Designing a nanobody against a Devosia DUF6894 protein

The target is a DUF6894 family protein from unclassified Devosia, possibly a single domain of it: MPRFFFDIHDSDGLFRDDAGLELENMDVAVGMARRTLSDMVRDAFRDSQTTELSVQIRDGSQGPVVLTVKLETRDEAEDQSR

The starting nanobody, numbered sequentially along its chain, is: QVQLVESGGGLVQAGGSLRLSCAASGIRFSKYNFGWYRQAPGKERELVAGIDALFGRPYYADSVKGRFTISRDNAKNTVYLQMNSLKPEDTAVYYCAAVNRFRPDLKYWGQGTQVTVSS

Co-folded model of the target and the binder:
């Protein structure tokens, strides 16, 4: 089975995956990355931070697939100048 | 304040099963690798099973492979150790540990739960 590597970018920086996982195909890897992002989002909401979270999937033969979530809180009612 | 609280220990006959739980609070759960360690009297603390922060990749000591299963529930901030086919040599205090994946020197321990396997 091909081996996929999952690099993570969050508010603490970049985590490069040196171990990887043997998975059937890229569709399976994307599903795992989506689940991982969901957990990261849940934790990020607990901190109430504005941040960008990403998971990059590498397998060495296909181009990298990147999944990104941006978390943002805007108070547009308070941003009006007079 | 970080807290790791183990539960599920007890007395069981050889061949029996137990499920340990470790409830974590005060940390960003998704940033921590978790492990179960055990320490028998007069022995050094040893890694039994580990599970990585983001992908749930398990690691097992050779002595427990095929018998123990580690898992994590990120929604509940809880790590589990399912222990099947227990042997008297599995008797020990079991500790949950959390290690920050960016700062491996940041490590937290639970107070431990006793597992006793009678022959």

Every structure and outcome here comes from computation, and none reflects a measured affinity.

1. With glycine in place of Arg28 in CDR1 and histidine in place of Phe55 in CDR2, would the nanobody lose grip on the target? Yes, its predicted grip loosens. Neither this variant nor the starting design can be placed reliably on the target, so no contact explains the drop. The starting design remains the reference, the design each variant is built on and compared with.

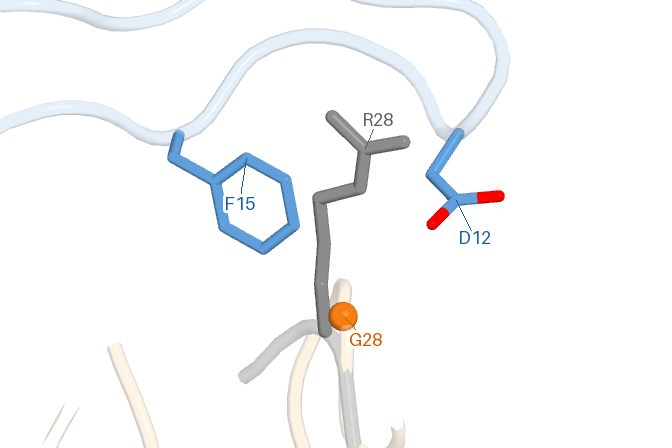
Glycine in place of Arg28 near target Asp12 and Phe15, with the old binder laid onto the new pose (old side chain gray, new orange, target residues blue). Only one of the repeated predictions is pictured each time, with dashes for its possible hydrogen bonds; the text counts only contacts that most of the models share.

2. Is a variant with arginine in place of Lys31 in CDR1 and histidine in place of Phe102 in CDR3 an improvement on the reference? No, it is predicted to be on par. The binding position is still uncertain, so this says little about either site. Neither replacement is kept.

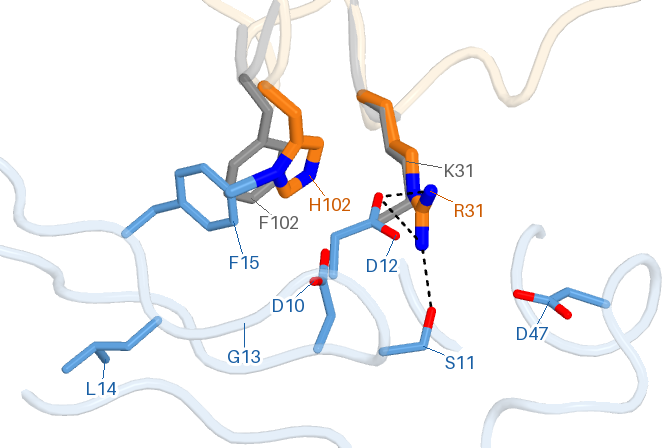
Arginine in place of Lys31 and histidine in place of Phe102, with target Asp10 through Phe15 and Asp47.

3. If the binder carried aspartate in place of Asn33 in CDR1, would binding get stronger? Yes, it is predicted to strengthen. Asp33 makes no consistent contact with the target, so any benefit from its negative charge is presumably indirect. This variant becomes the reference.

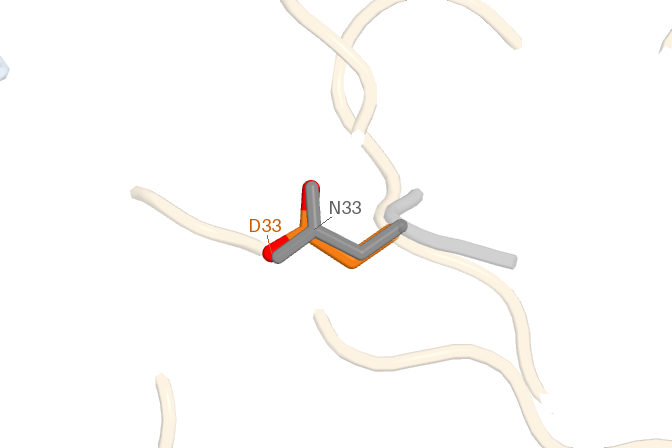
Aspartate in place of Asn33, with no target residue close enough to draw.

4. Would arginine in place of Lys31, with glutamate in place of Asp52 in CDR2, impair recognition of the target? No, modelled recognition improves. Lys31 forms salt bridges with the target's Asp10 and Asp12. Arg31 keeps the first, lies against target Met40 and hydrogen-bonds to its backbone. Position 52 has no lasting target contact either way. Elsewhere, binder Arg28 gains a hydrogen bond to target Thr51, and binder Leu54 moves from target Phe6 to Phe15 and Thr36. Neither replacement can be credited alone, and both enter the reference.

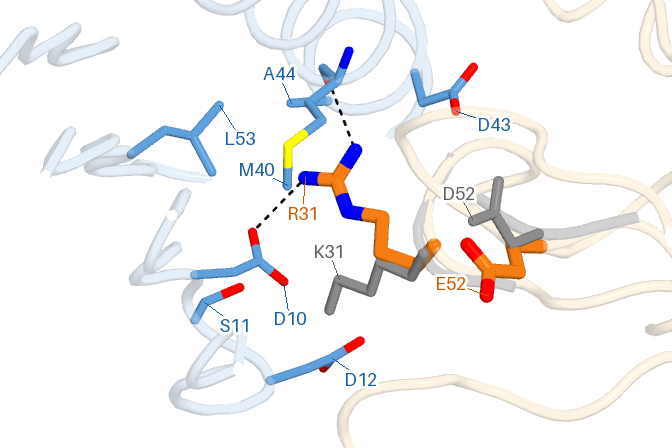
Arginine in place of Lys31 and glutamate in place of Asp52, with target residues including Asp10, Asp12 and Met40.

5. What is the effect on binding of phenylalanine in place of Arg31? Negative, the prediction says. The ring gives up the bonds to target Asp10 and Met40 and settles against Ile8 and Phe15. The pose shifts, with binder Arg28 leaving the target's Asp43, Ala44 and Asp47 to pair with Asp10 and Asp12. A positive charge at 31 may satisfy those two aspartates and leave Arg28 free for the helix. Arg31 stays.

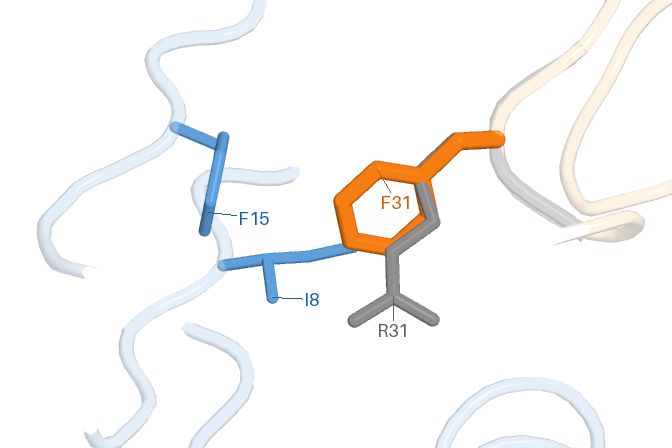
Phenylalanine in place of Arg31 beside target Ile8 and Phe15, with the old binder laid onto the new pose.

6. Does serine in place of Arg28 improve binding, or is it a liability? It is a predicted liability. Arg28 forms a salt bridge with target Asp47, hydrogen-bonds to Ser11 and Thr51, and rests on Asp43 and Ala44. Serine only grazes Asp43 and Asp47, and binder Ser30 loses touch with target Met40. This acidic stretch seems to call for arginine's reach and charge, and the reference keeps it.

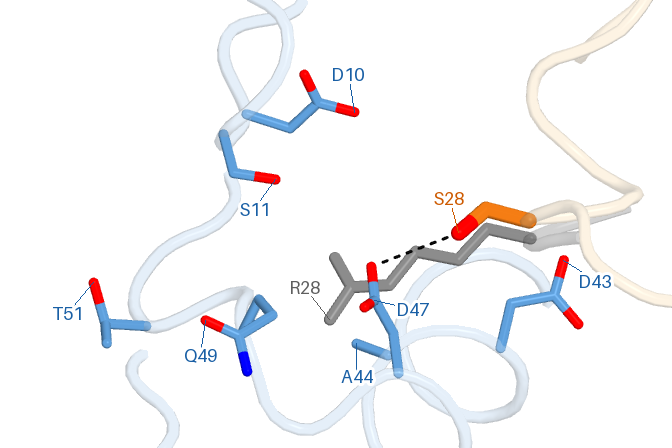
Serine in place of Arg28, with target residues including Asp43, Ala44, Asp47 and Thr51.

7. With isoleucine in place of Phe102, would the binder lose grip? Yes, its predicted grip loosens sharply. Phe102 spreads across the target's Ile8, Asp10, Asp12, Gly13, Leu14, Phe15 and Met40, while isoleucine reaches only Asp12, Gly13 and Phe15. Both side chains are hydrophobic, so the difference probably lies in how a broad, flat ring covers this surface. Phe102 is retained.

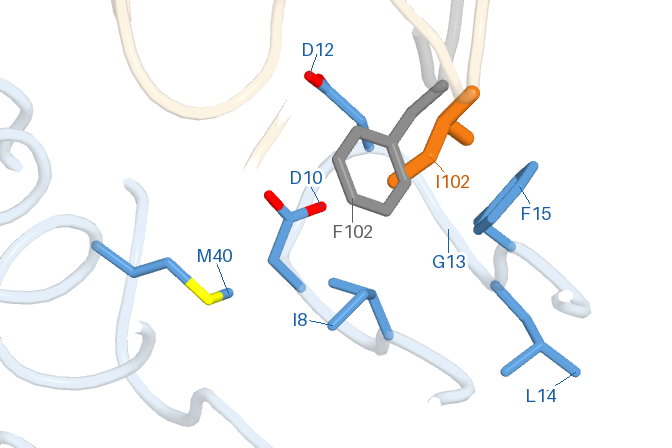
Isoleucine in place of Phe102, with target Ile8, Asp10, Asp12 through Phe15, and Met40.

8. Is glutamine in place of Arg101 in CDR3 an improvement? No, it is a large predicted step backward. Arg101 leans on target Phe15, and with glutamine the model no longer finds a dependable pose. A shorter side chain ending in a polar amide may be a poorer partner for that ring. The reference is unchanged.

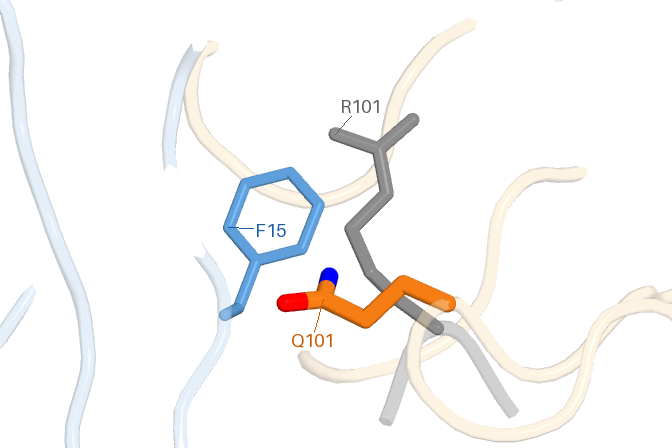
Glutamine in place of Arg101, with target Phe15.

9. If the binder carried methionine in place of Arg101, would binding get stronger? Yes, computed binding strengthens. Methionine sits against target Phe15 just as arginine does. Read alongside the glutamine result, this suggests that the site values nonpolar contact with the ring and can do without a charge. In CDR2, Leu54 trades the target's Ile8, Phe15 and Thr36 for Asp17, and Phe55 picks up target Met32. Met101 joins the reference.

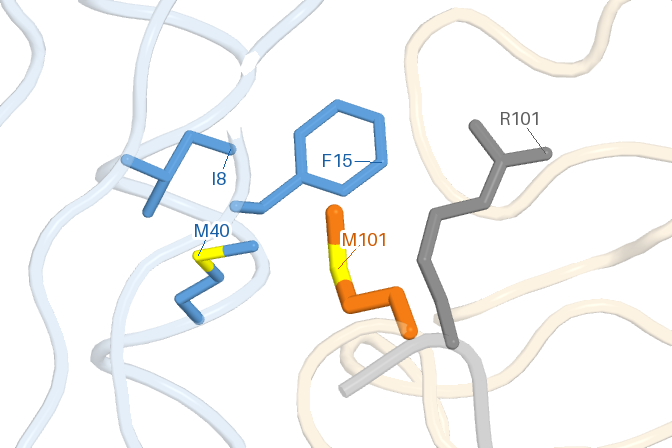
Methionine in place of Arg101, with target Ile8, Phe15 and Met40.

10. Would asparagine in place of Arg57 in CDR2 impair recognition? No, predicted recognition holds steady. Arginine's salt bridge with target Asp17 and hydrogen bond to the Gly20 backbone give way to a glancing touch on Leu21. Meanwhile, binder Leu54 moves from target Asp17 to Ile8 and Thr36, and binder Asn100 gains a hydrogen bond to target Asp12. These gains may offset the loss, or the salt bridge may add little. Arg57 stays.

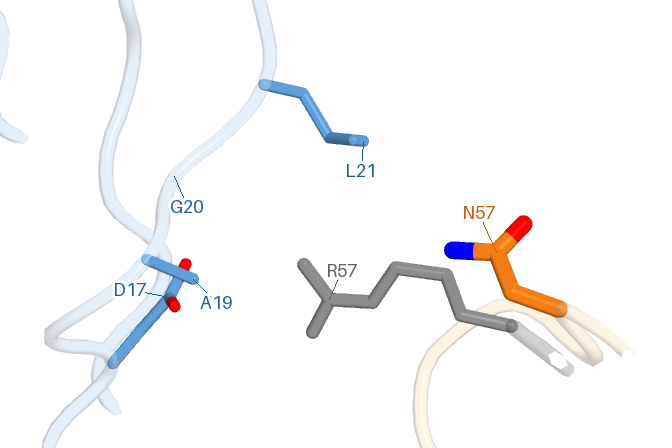
Asparagine in place of Arg57, with target Asp17, Ala19, Gly20 and Leu21.

11. What is the effect of leucine in place of Phe29 in CDR1? Strongly negative in the prediction, with no reliable pose left. Phe29 meets the target only through a backbone hydrogen bond to Asp43, which leucine could also make, so the contacts do not explain the loss. The ring may support CDR1 from within the nanobody. The replacement is dropped.

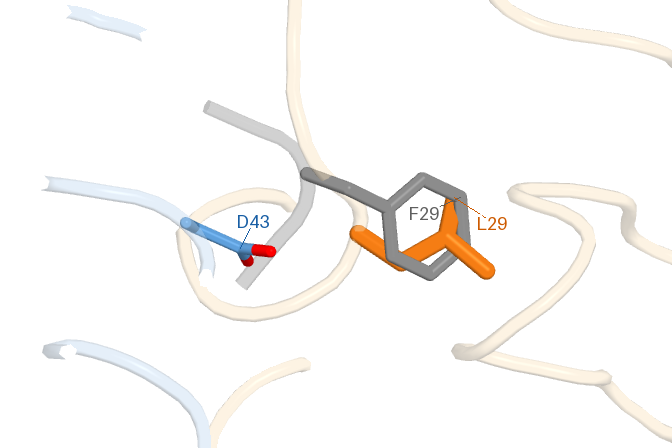
Leucine in place of Phe29, with target Asp43.

12. Does aspartate in place of Ser30 in CDR1, with lysine in place of Leu54, improve binding, or is it a liability? The pair is a severe predicted liability, and the pose becomes uncertain. Ser30 nestles against the target's Asp39 and Met40 and hydrogen-bonds to Asp43 through both side chain and backbone. Leu54 touches target Phe6 and Asp17. Aspartate could be repelled by the acidic helix, and lysine could sit poorly by Phe6, but their effects cannot be separated. Neither is kept.

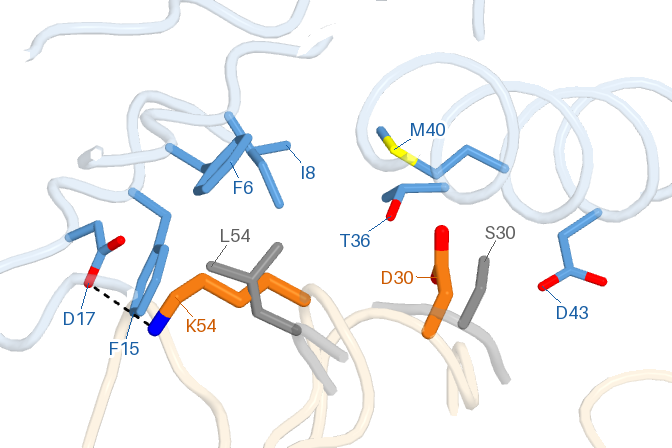
Aspartate in place of Ser30 and lysine in place of Leu54, with target residues including Phe6, Asp17, Met40 and Asp43.

13. With serine in place of Phe29, would the binder lose grip? Yes, its modelled grip is far looser. The backbone hydrogen bond to target Asp43 survives, but binder Arg28 slips off target Ala44, and framework Asn74 no longer rests on target Asp39. With leucine also faring badly, the likely reading is that the aromatic ring holds CDR1 in shape. Phe29 remains.

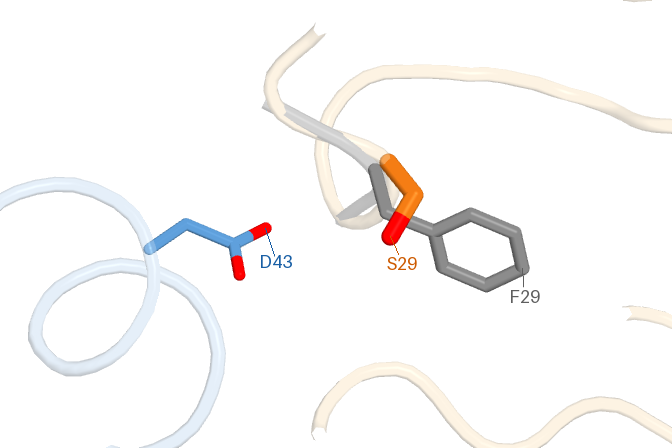
Serine in place of Phe29, with target Asp43.

14. Is a variant with tyrosine in place of Arg31 and tryptophan in place of Phe102 an improvement? No, it is predicted to be much worse. Tyrosine lies against the target's Asp10, Met40 and Ala44, but offers Asp10 only a hydrogen bond where arginine makes a salt bridge. Tryptophan covers much the same patch as phenylalanine, losing Asp12, adding Met40 and bonding to the Gly13 backbone. The missing charge echoes the phenylalanine result at 31, though tryptophan's bulk may also matter. The reference stands.

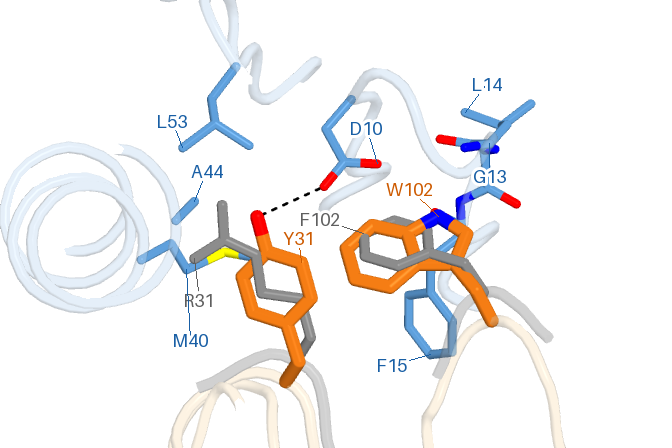
Tyrosine in place of Arg31 and tryptophan in place of Phe102, with target residues including Asp10, Gly13, Phe15 and Met40.

15. If the binder carried lysine in place of Arg31 and threonine in place of Glu52, would binding get stronger? Yes, it is expected to. Lysine gives up arginine's contacts with target Met40 but bridges both Asp10 and Asp12. Binder Asn100 gains a hydrogen bond to target Asp12, and binder Phe102 extends to target His9. Thr52, like glutamate, has no steady hold on the target, although shedding a negative charge could help against so acidic a partner. Neither replacement is tested alone here, and both pass into the reference.

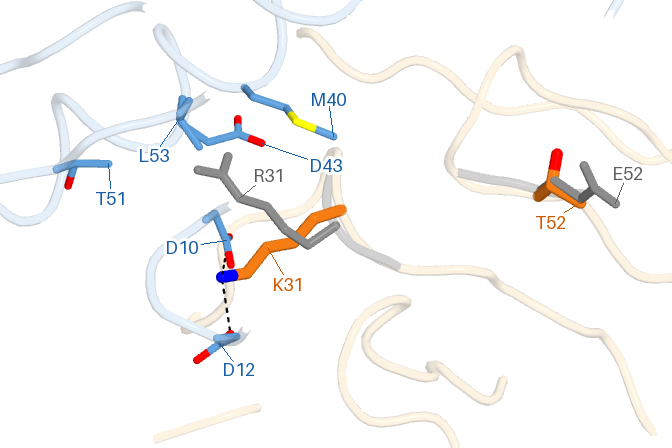
Lysine in place of Arg31 and threonine in place of Glu52, with target residues including Asp10, Asp12 and Met40.

16. Would threonine in place of Leu54, with valine in place of Arg57, impair recognition? Yes, predicted recognition suffers. Position 54 switches from target Asp17 to Ile8, and valine loses arginine's hydrogen bond to the target's Gly20 backbone without finding a stable substitute. Since asparagine is tolerated at 57, the loss of leucine may matter more, but valine could have its own cost. Neither is kept.

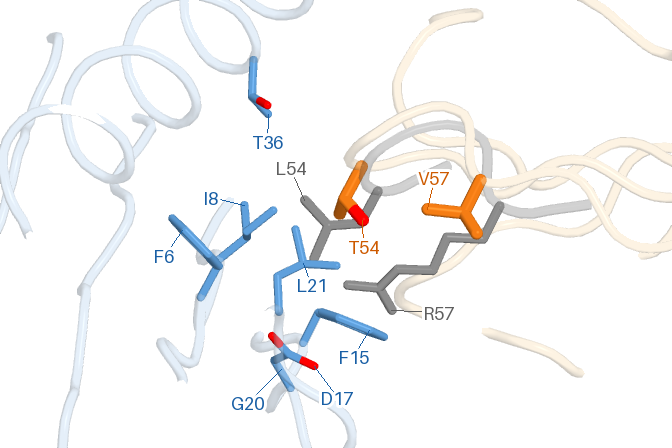
Threonine in place of Leu54 and valine in place of Arg57, with target residues including Ile8, Asp17 and Gly20.

The best design overall is variant 15, which has a confidently modelled interface and is predicted to bind far better than the start. It carries aspartate in place of Asn33, threonine in place of Asp52 and methionine in place of Arg101, with the original lysine back at 31.

Its sequence is: QVQLVESGGGLVQAGGSLRLSCAASGIRFSKYDFGWYRQAPGKERELVAGITALFGRPYYADSVKGRFTISRDNAKNTVYLQMNSLKPEDTAVYYCAAVNMFRPDLKYWGQGTQVTVSS

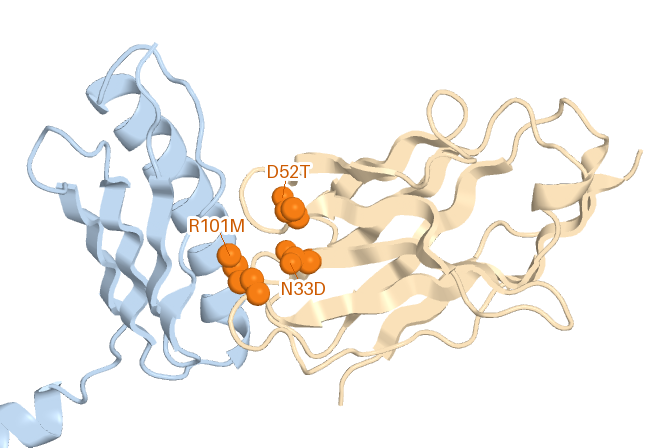
The final complex, with the target pale blue, the binder pale orange and the side chains that differ from the start as orange spheres.

Against this target, the predictions favor positive charge in CDR1: arginine at 28 reaching the target's Asp47, and lysine or arginine at 31 facing its Asp10 and Asp12. Between them, they favor phenylalanine at 29, probably as a support for the loop, and a small hydrogen-bonding serine at 30 against target Asp43. In CDR3, they favor methionine at 101 on target Phe15 and phenylalanine at 102 across the target's Ile8 to Phe15 stretch.

Binder Leu54 and Phe55 cover the region around target Phe6, Asp17, Leu21 and Met32, though neither is varied alone, and position 57 tolerates asparagine. Aspartate at 33 helps without steadily touching the target. The predictions argue against shortening Arg28, putting an uncharged ring at 31, removing the ring at 29, and using glutamine at 101 or isoleucine at 102. Less certainly, they discourage an acid at 30, a polar residue at 54 and tryptophan at 102.